The target is an ImmA/IrrE family metallo-endopeptidase from Microbacteriaceae, possibly a single domain of the protein.

Target sequence: MLELLRLASERGVTVHACHLPGDMLGCYEPGAERIWFDLRLTPHERRSVIAHELGHHHYGHRESTPRNERLANRYAARLLIDPEEYAQAERLYSEAEAIADELRVTVKIIESYRTLCLGPESMLRSA

Starting binder, a nanobody: QVQLQESGGGLVQAGGSLRLSCAASGRTDDILAMGWFRQAPGKEREFVAAINFARRTTKYVDSVKGRFTISRDNSKNTVYLEMNSLKPEDTAVYYCGASLWNLKRLDNPALYQYWGQGTQVTVSS

A model of the two together, with the target as the first chain:
Amino acid sequence: MLELLRLASERGVTVHACHLPGDMLGCYEPGAERIWFDLRLTPHERRSVIAHELGHHHYGHRESTPRNERLANRYAARLLIDPEEYAQAERLYSEAEAIADELRVTVKIIESYRTLCLGPESMLRSA
Amino acid sequence: QVQLQESGGGLVQAGGSLRLSCAASGRTDDILAMGWFRQAPGKEREFVAAINFARRTTKYVDSVKGRFTISRDNSKNTVYLEMNSLKPEDTAVYYCGASLWNLKRLDNPALYQYWGQGTQVTVSS
């Protein structure tokens, strides 16, 4: 958690907690360079959401397209998952939920790692 | 598609100093770690030093601690290896590697996706 907040600060990005409307977990405000995350998130969800929104900042995203969401998810997975730790966890557990608990991330991050970092979309280009 | 170019190698007397540079070009915005490895004739490639840009951590192999310093130029995706108090045992081809991963363990060459062509460092007695 401290690593992500330090990274955000170094990039001029502020991180804020609030009660977001509906079932929204987080958002990134381009131009204002702000990340918001929902106060109801667990620590694992908070880490994962902040990393995802940092991905939108990193790529300069101004809208939420399916491609931009995949890039932000891949960015978050690369930032949160150490490949050696993932390989070791996969030897112990087959299910994404157990691996996510072991690595202290969400199932969404594990799924993104599998499909976007190890699979055919690992070569997805940002521009 | 990242290209790495090492420079700064050469011949130096024992006790001398050299500074190696590794410049990254191409799609460099996704690089999260860079490191130096070396290979002497008849030996396997060994880890020397690395820096993780996201964690802001560095690691050195024990034999170079206190003599070598890895650093990064913030503006140019360039890393440096300042090598002081050089010994004949430091003679090797030095390779720069780059990783797309936020590596906890920096000394595993299998986790680096991009490599330079290498630069020769020769330390004479």
């Amino acid at each position: 958690m401290l690593e992500l907040l330090r990274l955000a600060s170094e990039r001029g990005v502020t991180v804020h907690a609030c009660h977001l409307p509906g079932d929204m977990l987080g958002c990134y405000e381009p131009g204002a360079e702000r990340i918001w995350f929902d106060l109801r998130l667990t620590p694992h969800e908070r880490r994962s959401v902040i990393a995802h929104e940092l991905g939108h900042h990193h790529y300069g995203h101004r809208e939420s397209t399916p491609r931009n969401e995949r890039l932000a998810n891949r960015y978050a997975a690369r930032l949160l998952i150490d490949p050696e730790e993932y390989a070791q966890a996969e030897r112990l557990y087959s299910e994404a939920e157990a691996i996510a608990d072991e690595l202290r991330v969400t199932v969404k991050i594990i799924e993104s790692y599998r499909t976007l970092c190890l699979g055919p979309e690992s070569m997805l280009r940002s521009a | 598609q990242v290209q790495l170019q090492e420079s700064g190698g050469g011949l130096v007397q024992a006790g001398g100093s050299l500074r190696l540079s590794c410049a990254a070009s191409g799609r460099t915005d996704d690089i999260l770690a860079m490191g130096w490895f070396r290979q002497a004739p008849g030996k396997e490639r060994e880890f020397v030093a690395a820096i993780n840009f996201a964690r802001r951590t560095t690691k050195y192999v024990d034999s170079v601690k206190g003599r070598f310093t890895i650093s990064r130029d913030n503006s140019k995706n360039t890393v440096y290896l300042e090598m002081n108090s050089l010994k004949p045992e430091d003679t090797a081809v030095y390779y720069c590697g780059a990783s797309l991963w936020n590596l906890k363990r920096l000394d595993n060459p299998a986790l680096y996706q991009y490599w330079g062509q290498g630069t020769q460092v020769t330390v004479s007695s």

The site is mostly helical. It includes target residues Glu3, Arg6, Leu7 and Glu10, the His58 and Tyr59 pair, Arg74, the stretch from Arg78 to Glu85, and Tyr113 and Cys117. The nanobody meets it with its three binding loops, CDR1 to CDR3, and is numbered sequentially along its chain.

Nothing here is measured in a lab: structures and outcomes alike are a computer model's predictions. Each step makes replacements in the incumbent, the best binder so far, and is compared with it.

## Step 1: A54R

The backbone of Ala54 in CDR2 hydrogen-bonds to target Arg6. What does arginine do here?

The variant ranks far lower. Arg54 rests against target Leu7 and Leu79, loses the hydrogen bond and approaches target Arg11. A long, positive side chain probably suits neither the leucines nor the neighboring charge.

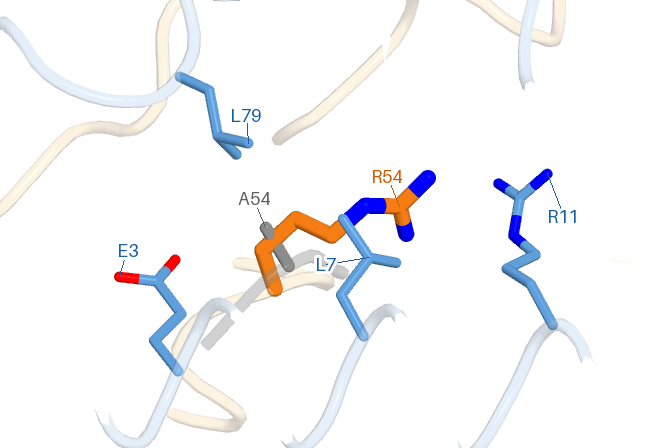
A54R near target Glu3, Leu7, Arg11 and Leu79, with the old side chain gray, the new one orange and target residues blue. Dashes in these pictures mark polar contacts in a single prediction; the description keeps to bonds found in a majority of the models.

## Step 2: R55Y/N102H

Arg55 in CDR2 forms a salt bridge with target Glu3. Asn102 in CDR3 hydrogen-bonds to that glutamate and to the backbone of target Arg78 and Leu79. How do two rings fare instead?

They are predicted to be severely damaging, and no reliable binding pose emerges. Tyrosine lacks the charge for a salt bridge and histidine reshapes the hydrogen-bonding group, so either could be responsible.

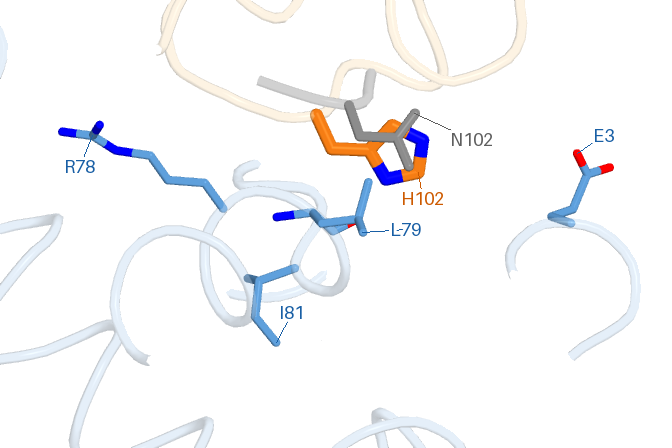
N102H beside target Glu3, Arg78, Leu79 and Ile81.

## Step 3: N102V/L111F

Besides its hydrogen bonds, Asn102 leans on target Leu79, while Leu111 in CDR3 touches target Pro83 and Glu84. What follows from valine and phenylalanine?

This pair ranks much lower, with its placement uncertain. Valine's side chain cannot hydrogen-bond, though the bulkier phenylalanine may also contribute.

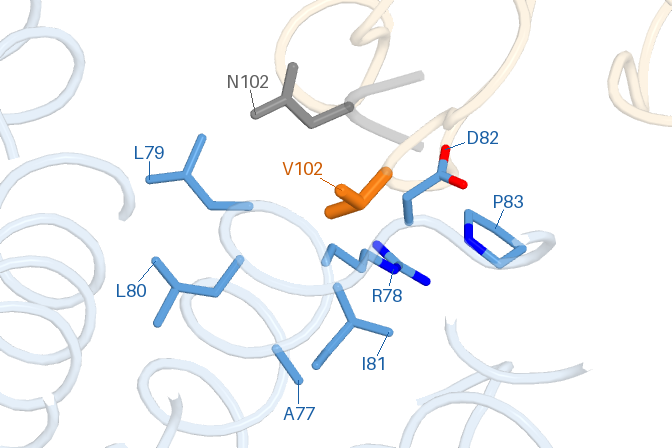
N102V overlaid on the earlier design's pose, near target Arg78, Leu79 and Ile81.

## Step 4: R55Y/L111A

What if Arg55, the partner of target Glu3, becomes tyrosine while Leu111, against target Pro83 and Glu84, becomes alanine?

The prediction is heavy damage and no dependable pose. Losing the salt bridge is a possible cause shared with step 2, but alanine also offers less packing surface.

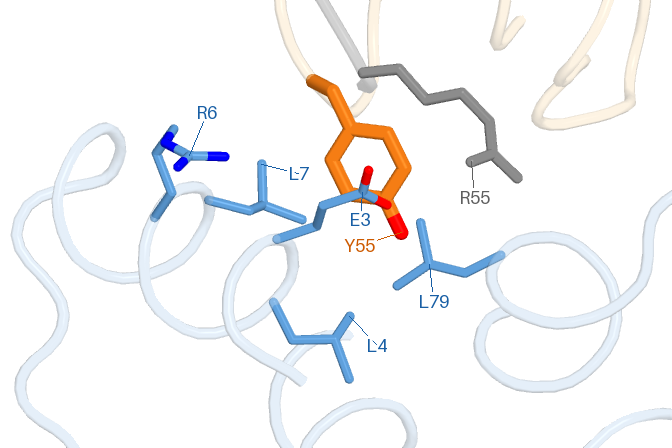
R55Y near target Glu3, Arg6, Leu7 and Leu79.

## Step 5: N102R

Asn102 links target Glu3 with the backbone at Arg78 and Leu79. How does arginine alone compare?

It ranks far lower, and the model cannot place the binder confidently. This lone replacement shows that the position matters. Asparagine's short amide probably fits the target backbone in a way arginine cannot copy.

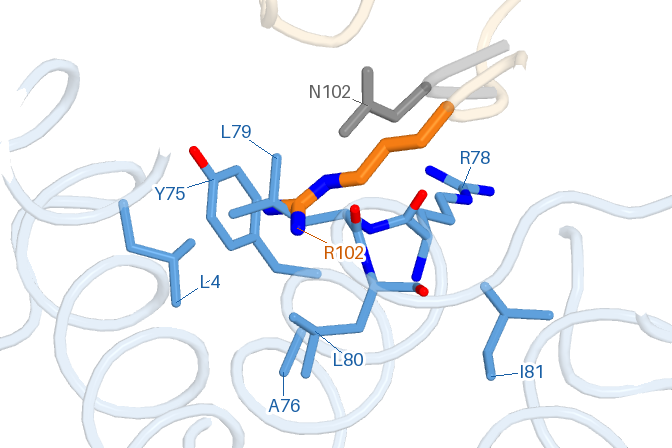
N102R overlaid on the earlier design's pose, near target Leu4, Tyr75, Arg78 and Leu79.

## Step 6: R27D/W101V

Arg27 in CDR1 lies near like charges, target Arg74 and Arg125. Trp101 in CDR3 nestles among target Arg78, Pro83, Tyr113 and Cys117. What do aspartate and valine bring?

Together they are predicted to be very damaging, leaving no trustworthy pose. Aspartate should relieve repulsion, which makes the loss of the large ring a plausible but untested explanation.

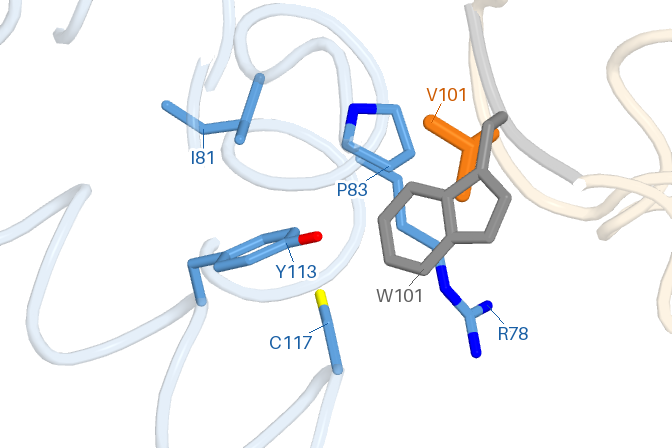
W101V among target Arg78, Pro83, Tyr113 and Cys117.

## Step 7: W101Y/K104D

Trp101 occupies the pocket by target Pro83 and Tyr113. Lys104 in CDR3 contacts target Asp82 and forms a salt bridge with Glu85, though target Arg104 is close. How do tyrosine and aspartate perform?

The variant ranks lower. Tyr101 keeps the pocket contacts, but Asp104 confronts target Glu85 with a like charge, and binder Asn108 loses its hydrogen bond to target Glu84. The charge reversal seems the likelier cause, although it is not isolated.

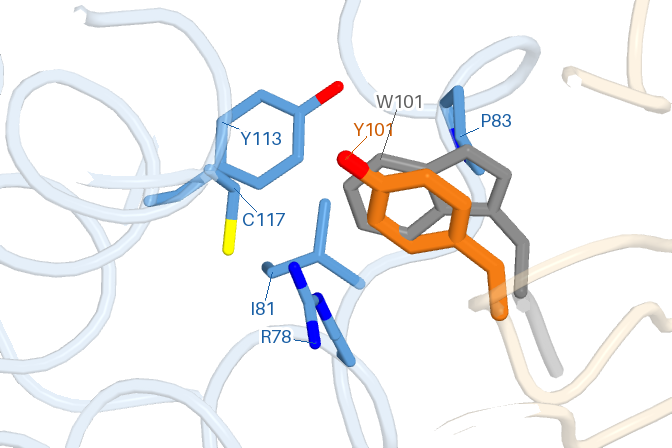
W101Y among target Arg78, Pro83, Tyr113 and Cys117.

## Step 8: D30K

Asp30 in CDR1 hydrogen-bonds to target Tyr59. What happens when its charge is reversed?

Lysine is predicted to be highly damaging, with no convincing pose. It cannot accept that hydrogen bond, and target Arg74 and Arg78 nearby would probably repel it.

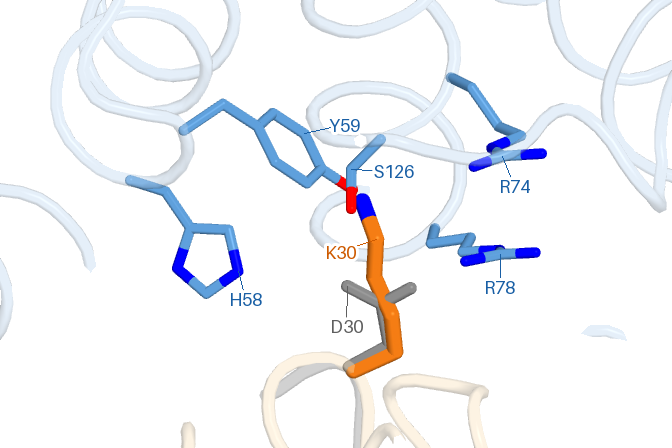
D30K overlaid on the earlier design's pose, near target His58, Tyr59, Arg74 and Arg78.

## Step 9: L103N

Leu103 in CDR3 lies against target Pro83. What is the effect of a polar residue of similar size?

The design ranks much lower and its pose becomes doubtful. Proline's ring presumably needs a nonpolar partner, though leucine may also support the loop's shape.

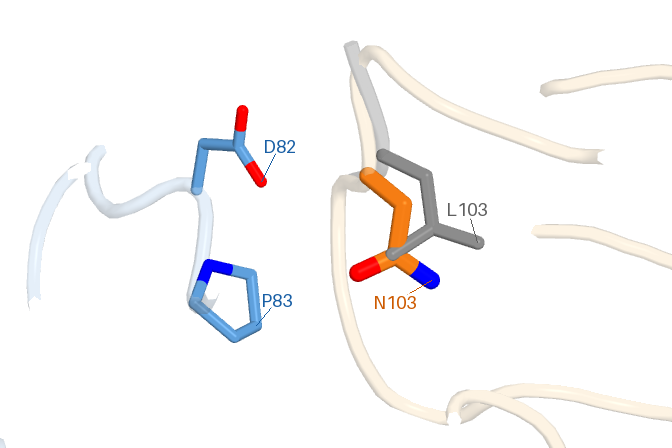
L103N beside target Asp82 and Pro83.

## Step 10: R55N/N102Y

Arg55 and Asn102 both engage target Glu3, and Asn102 also holds the target backbone. How do asparagine and tyrosine serve in their places?

Severe damage is predicted, without a credible pose. Every substitute tried at either position shares this result, but only position 102 has been changed alone. The starting design remains the incumbent.

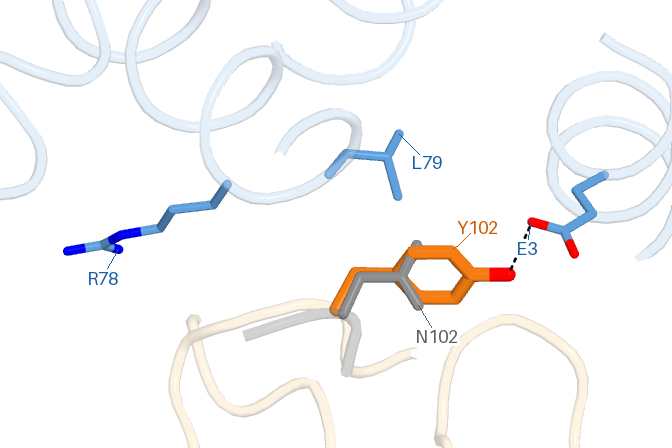
N102Y beside target Glu3, Arg78 and Leu79.

## Step 11: A54V/L100V

Ala54 meets target Arg6 through its backbone, and Leu100 in CDR3 rests on target Arg78. What does valine do at both sites?

The pair ranks higher and becomes the incumbent. Val54 trades the hydrogen bond for packing against target Glu3 and Leu79, while Val100 stays on Arg78. A compact nonpolar group at 54 may fit this surface well, but either replacement could account for the gain.

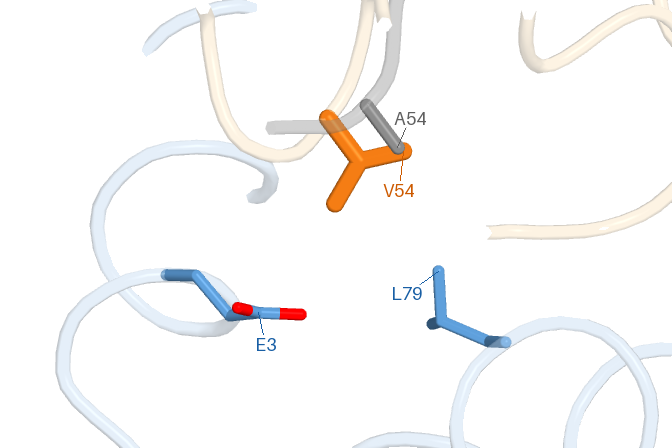
A54V beside target Glu3 and Leu79.

## Step 12: D29F

Asp29 in CDR1 touches target His58 and hydrogen-bonds to it through the binder backbone. How does phenylalanine compare?

It is predicted to be tolerated, ranking about level, so the incumbent stays. Phe29 retains both interactions and also reaches target Tyr59. A bond made by the backbone probably leaves the side chain some freedom.

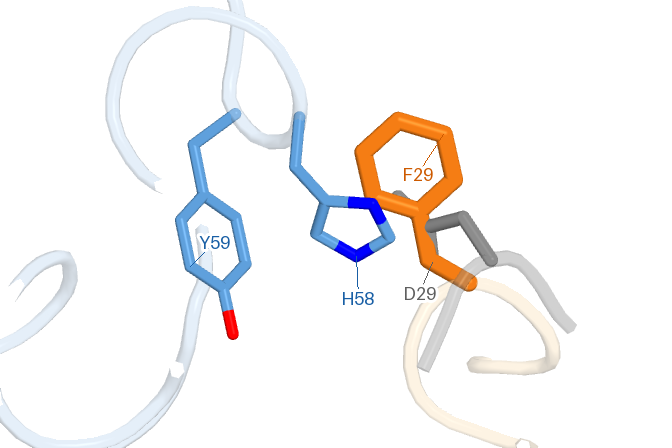
D29F beside target His58 and Tyr59.

## Step 13: D30I/V54W

Asp30 now hydrogen-bonds to target His58 and Tyr59, and Val54 sits against target Glu3 and Leu79. What comes of isoleucine and tryptophan?

The result ranks far lower. Ile30 gives up both hydrogen bonds for a backbone bond to target Arg78, and Trp54 lies on target Leu7 and Leu79. Losing the acid fits step 8, but tryptophan's bulk may hurt too.

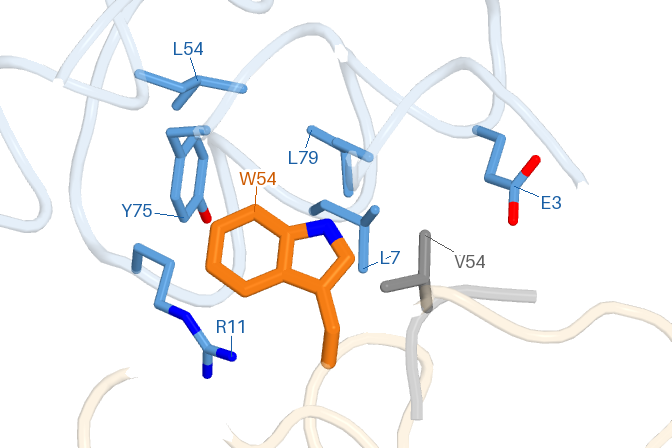
V54W near target Glu3, Leu7, Arg11, Tyr75 and Leu79.

## Step 14: D29Q/L32I

Asp29 contacts target His58, while Leu32 in CDR1 only grazes target Arg78 and Leu79. What do glutamine and isoleucine change?

They are predicted to be advantageous, and both are carried forward. Gln29 keeps the backbone bond to His58 and packs against target Tyr59, and Ile32 just brushes Arg78. Phe29 also reached Tyr59 without benefit, so these contacts do not explain the gain.

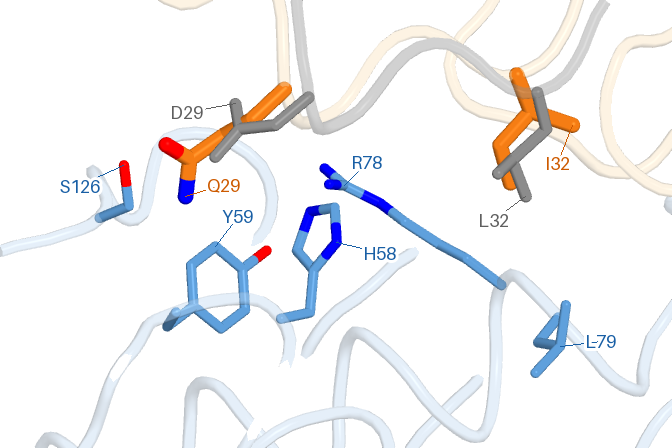
D29Q/L32I near target His58, Tyr59, Arg78 and Leu79.

## Step 15: W101F

Trp101 still sits among target Arg78, Pro83, Tyr113 and Cys117. How does a smaller aromatic residue fare by itself?

Phenylalanine ranks higher and joins the incumbent. It touches the same residues, so the contacts alone give no reason. Its ring may simply fit the pocket more comfortably.

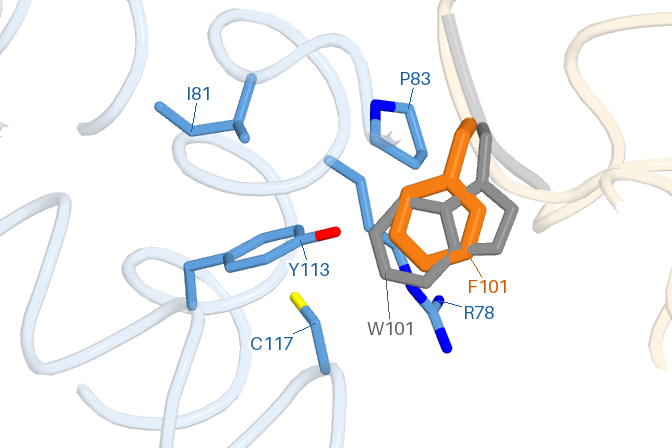
W101F among target Arg78, Pro83, Tyr113 and Cys117.

## Step 16: V54W/F101D

Val54 now touches target Leu7 and Leu79, and Phe101 fills the pocket by target Tyr113. What happens with tryptophan and aspartate?

This combination is predicted to be damaging. Trp54 keeps only target Leu79, and Asp101 only target Pro83. Target Arg78 also loses a salt bridge to binder Asp30 and a backbone bond to binder Asn102. An underfilled pocket, crowding at 54, or both may be the cause.

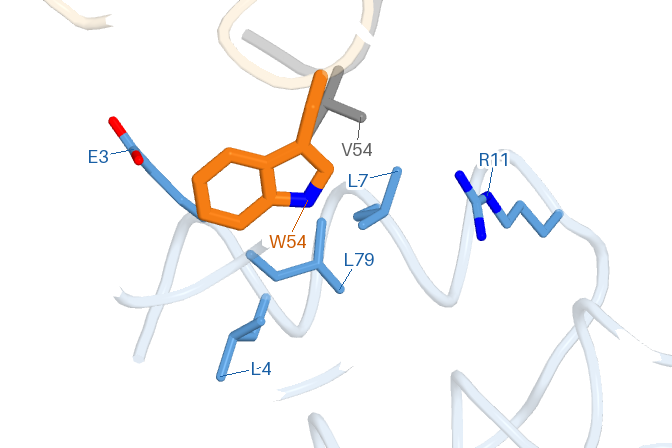
V54W near target Glu3, Leu4, Leu7, Arg11 and Leu79.

## Step 17: F101S/K104R

Phe101 packs into the target's pocket, and Lys104 engages target Asp82 and Glu85. How do serine and arginine compare?

The variant ranks lower. Arg104 preserves the backbone bond to Asp82 and the salt bridge to Glu85, whereas Ser101 reaches only target Pro83. The missing ring is the more likely reason, though neither replacement is tested alone.

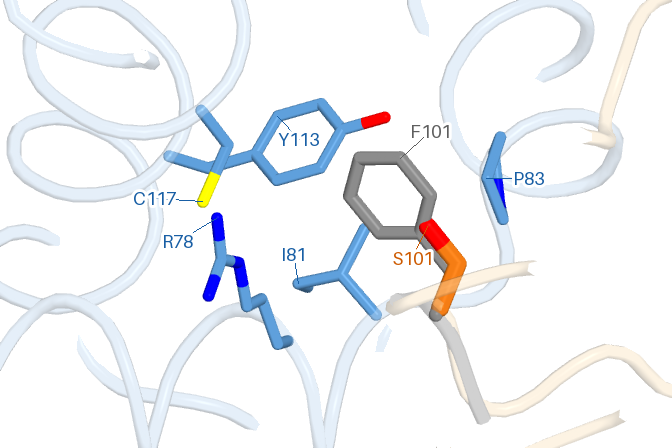
F101S near target Arg78, Pro83, Tyr113 and Cys117.

## What this target wants

The best design comes from step 15 and carries D29Q/L32I/A54V/L100V/W101F. It ranks far higher than the start, with a confidently predicted interface.

Final sequence: QVQLQESGGGLVQAGGSLRLSCAASGRTQDIIAMGWFRQAPGKEREFVAAINFVRRTTKYVDSVKGRFTISRDNSKNTVYLEMNSLKPEDTAVYYCGASVFNLKRLDNPALYQYWGQGTQVTVSS

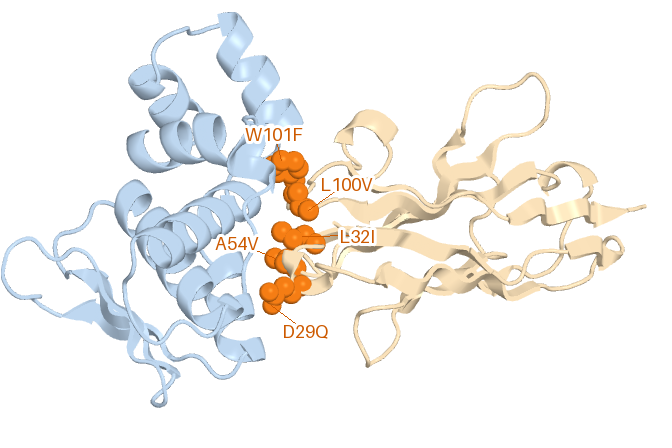
The whole final complex, with the target pale blue, the binder pale orange and side chains that differ from the start as orange spheres.

The predictions favor a CDR3 core with an aromatic ring at binder position 101, preferably phenylalanine, in the pocket of target Arg78, Pro83, Tyr113 and Cys117. They also favor Asn102 against the target backbone and nonpolar Leu103 on target Pro83. In CDR1 they favor acidic Asp30, which in the final model bonds to target Tyr59, Arg74 and Arg78, while position 29 accepts varied side chains.

Evidence from paired replacements is less certain. It supports compact valine at binder position 54 beside target Leu7 and Leu79, Arg55 opposite target Glu3, a positive residue at 104 opposite target Glu85, and keeping Leu111.

The predictions argue against replacing binder Asn102, making 103 polar, or putting positive charge at 30 or 54. More tentatively, they disfavor small residues at 101, tryptophan at 54 and an acid at 104.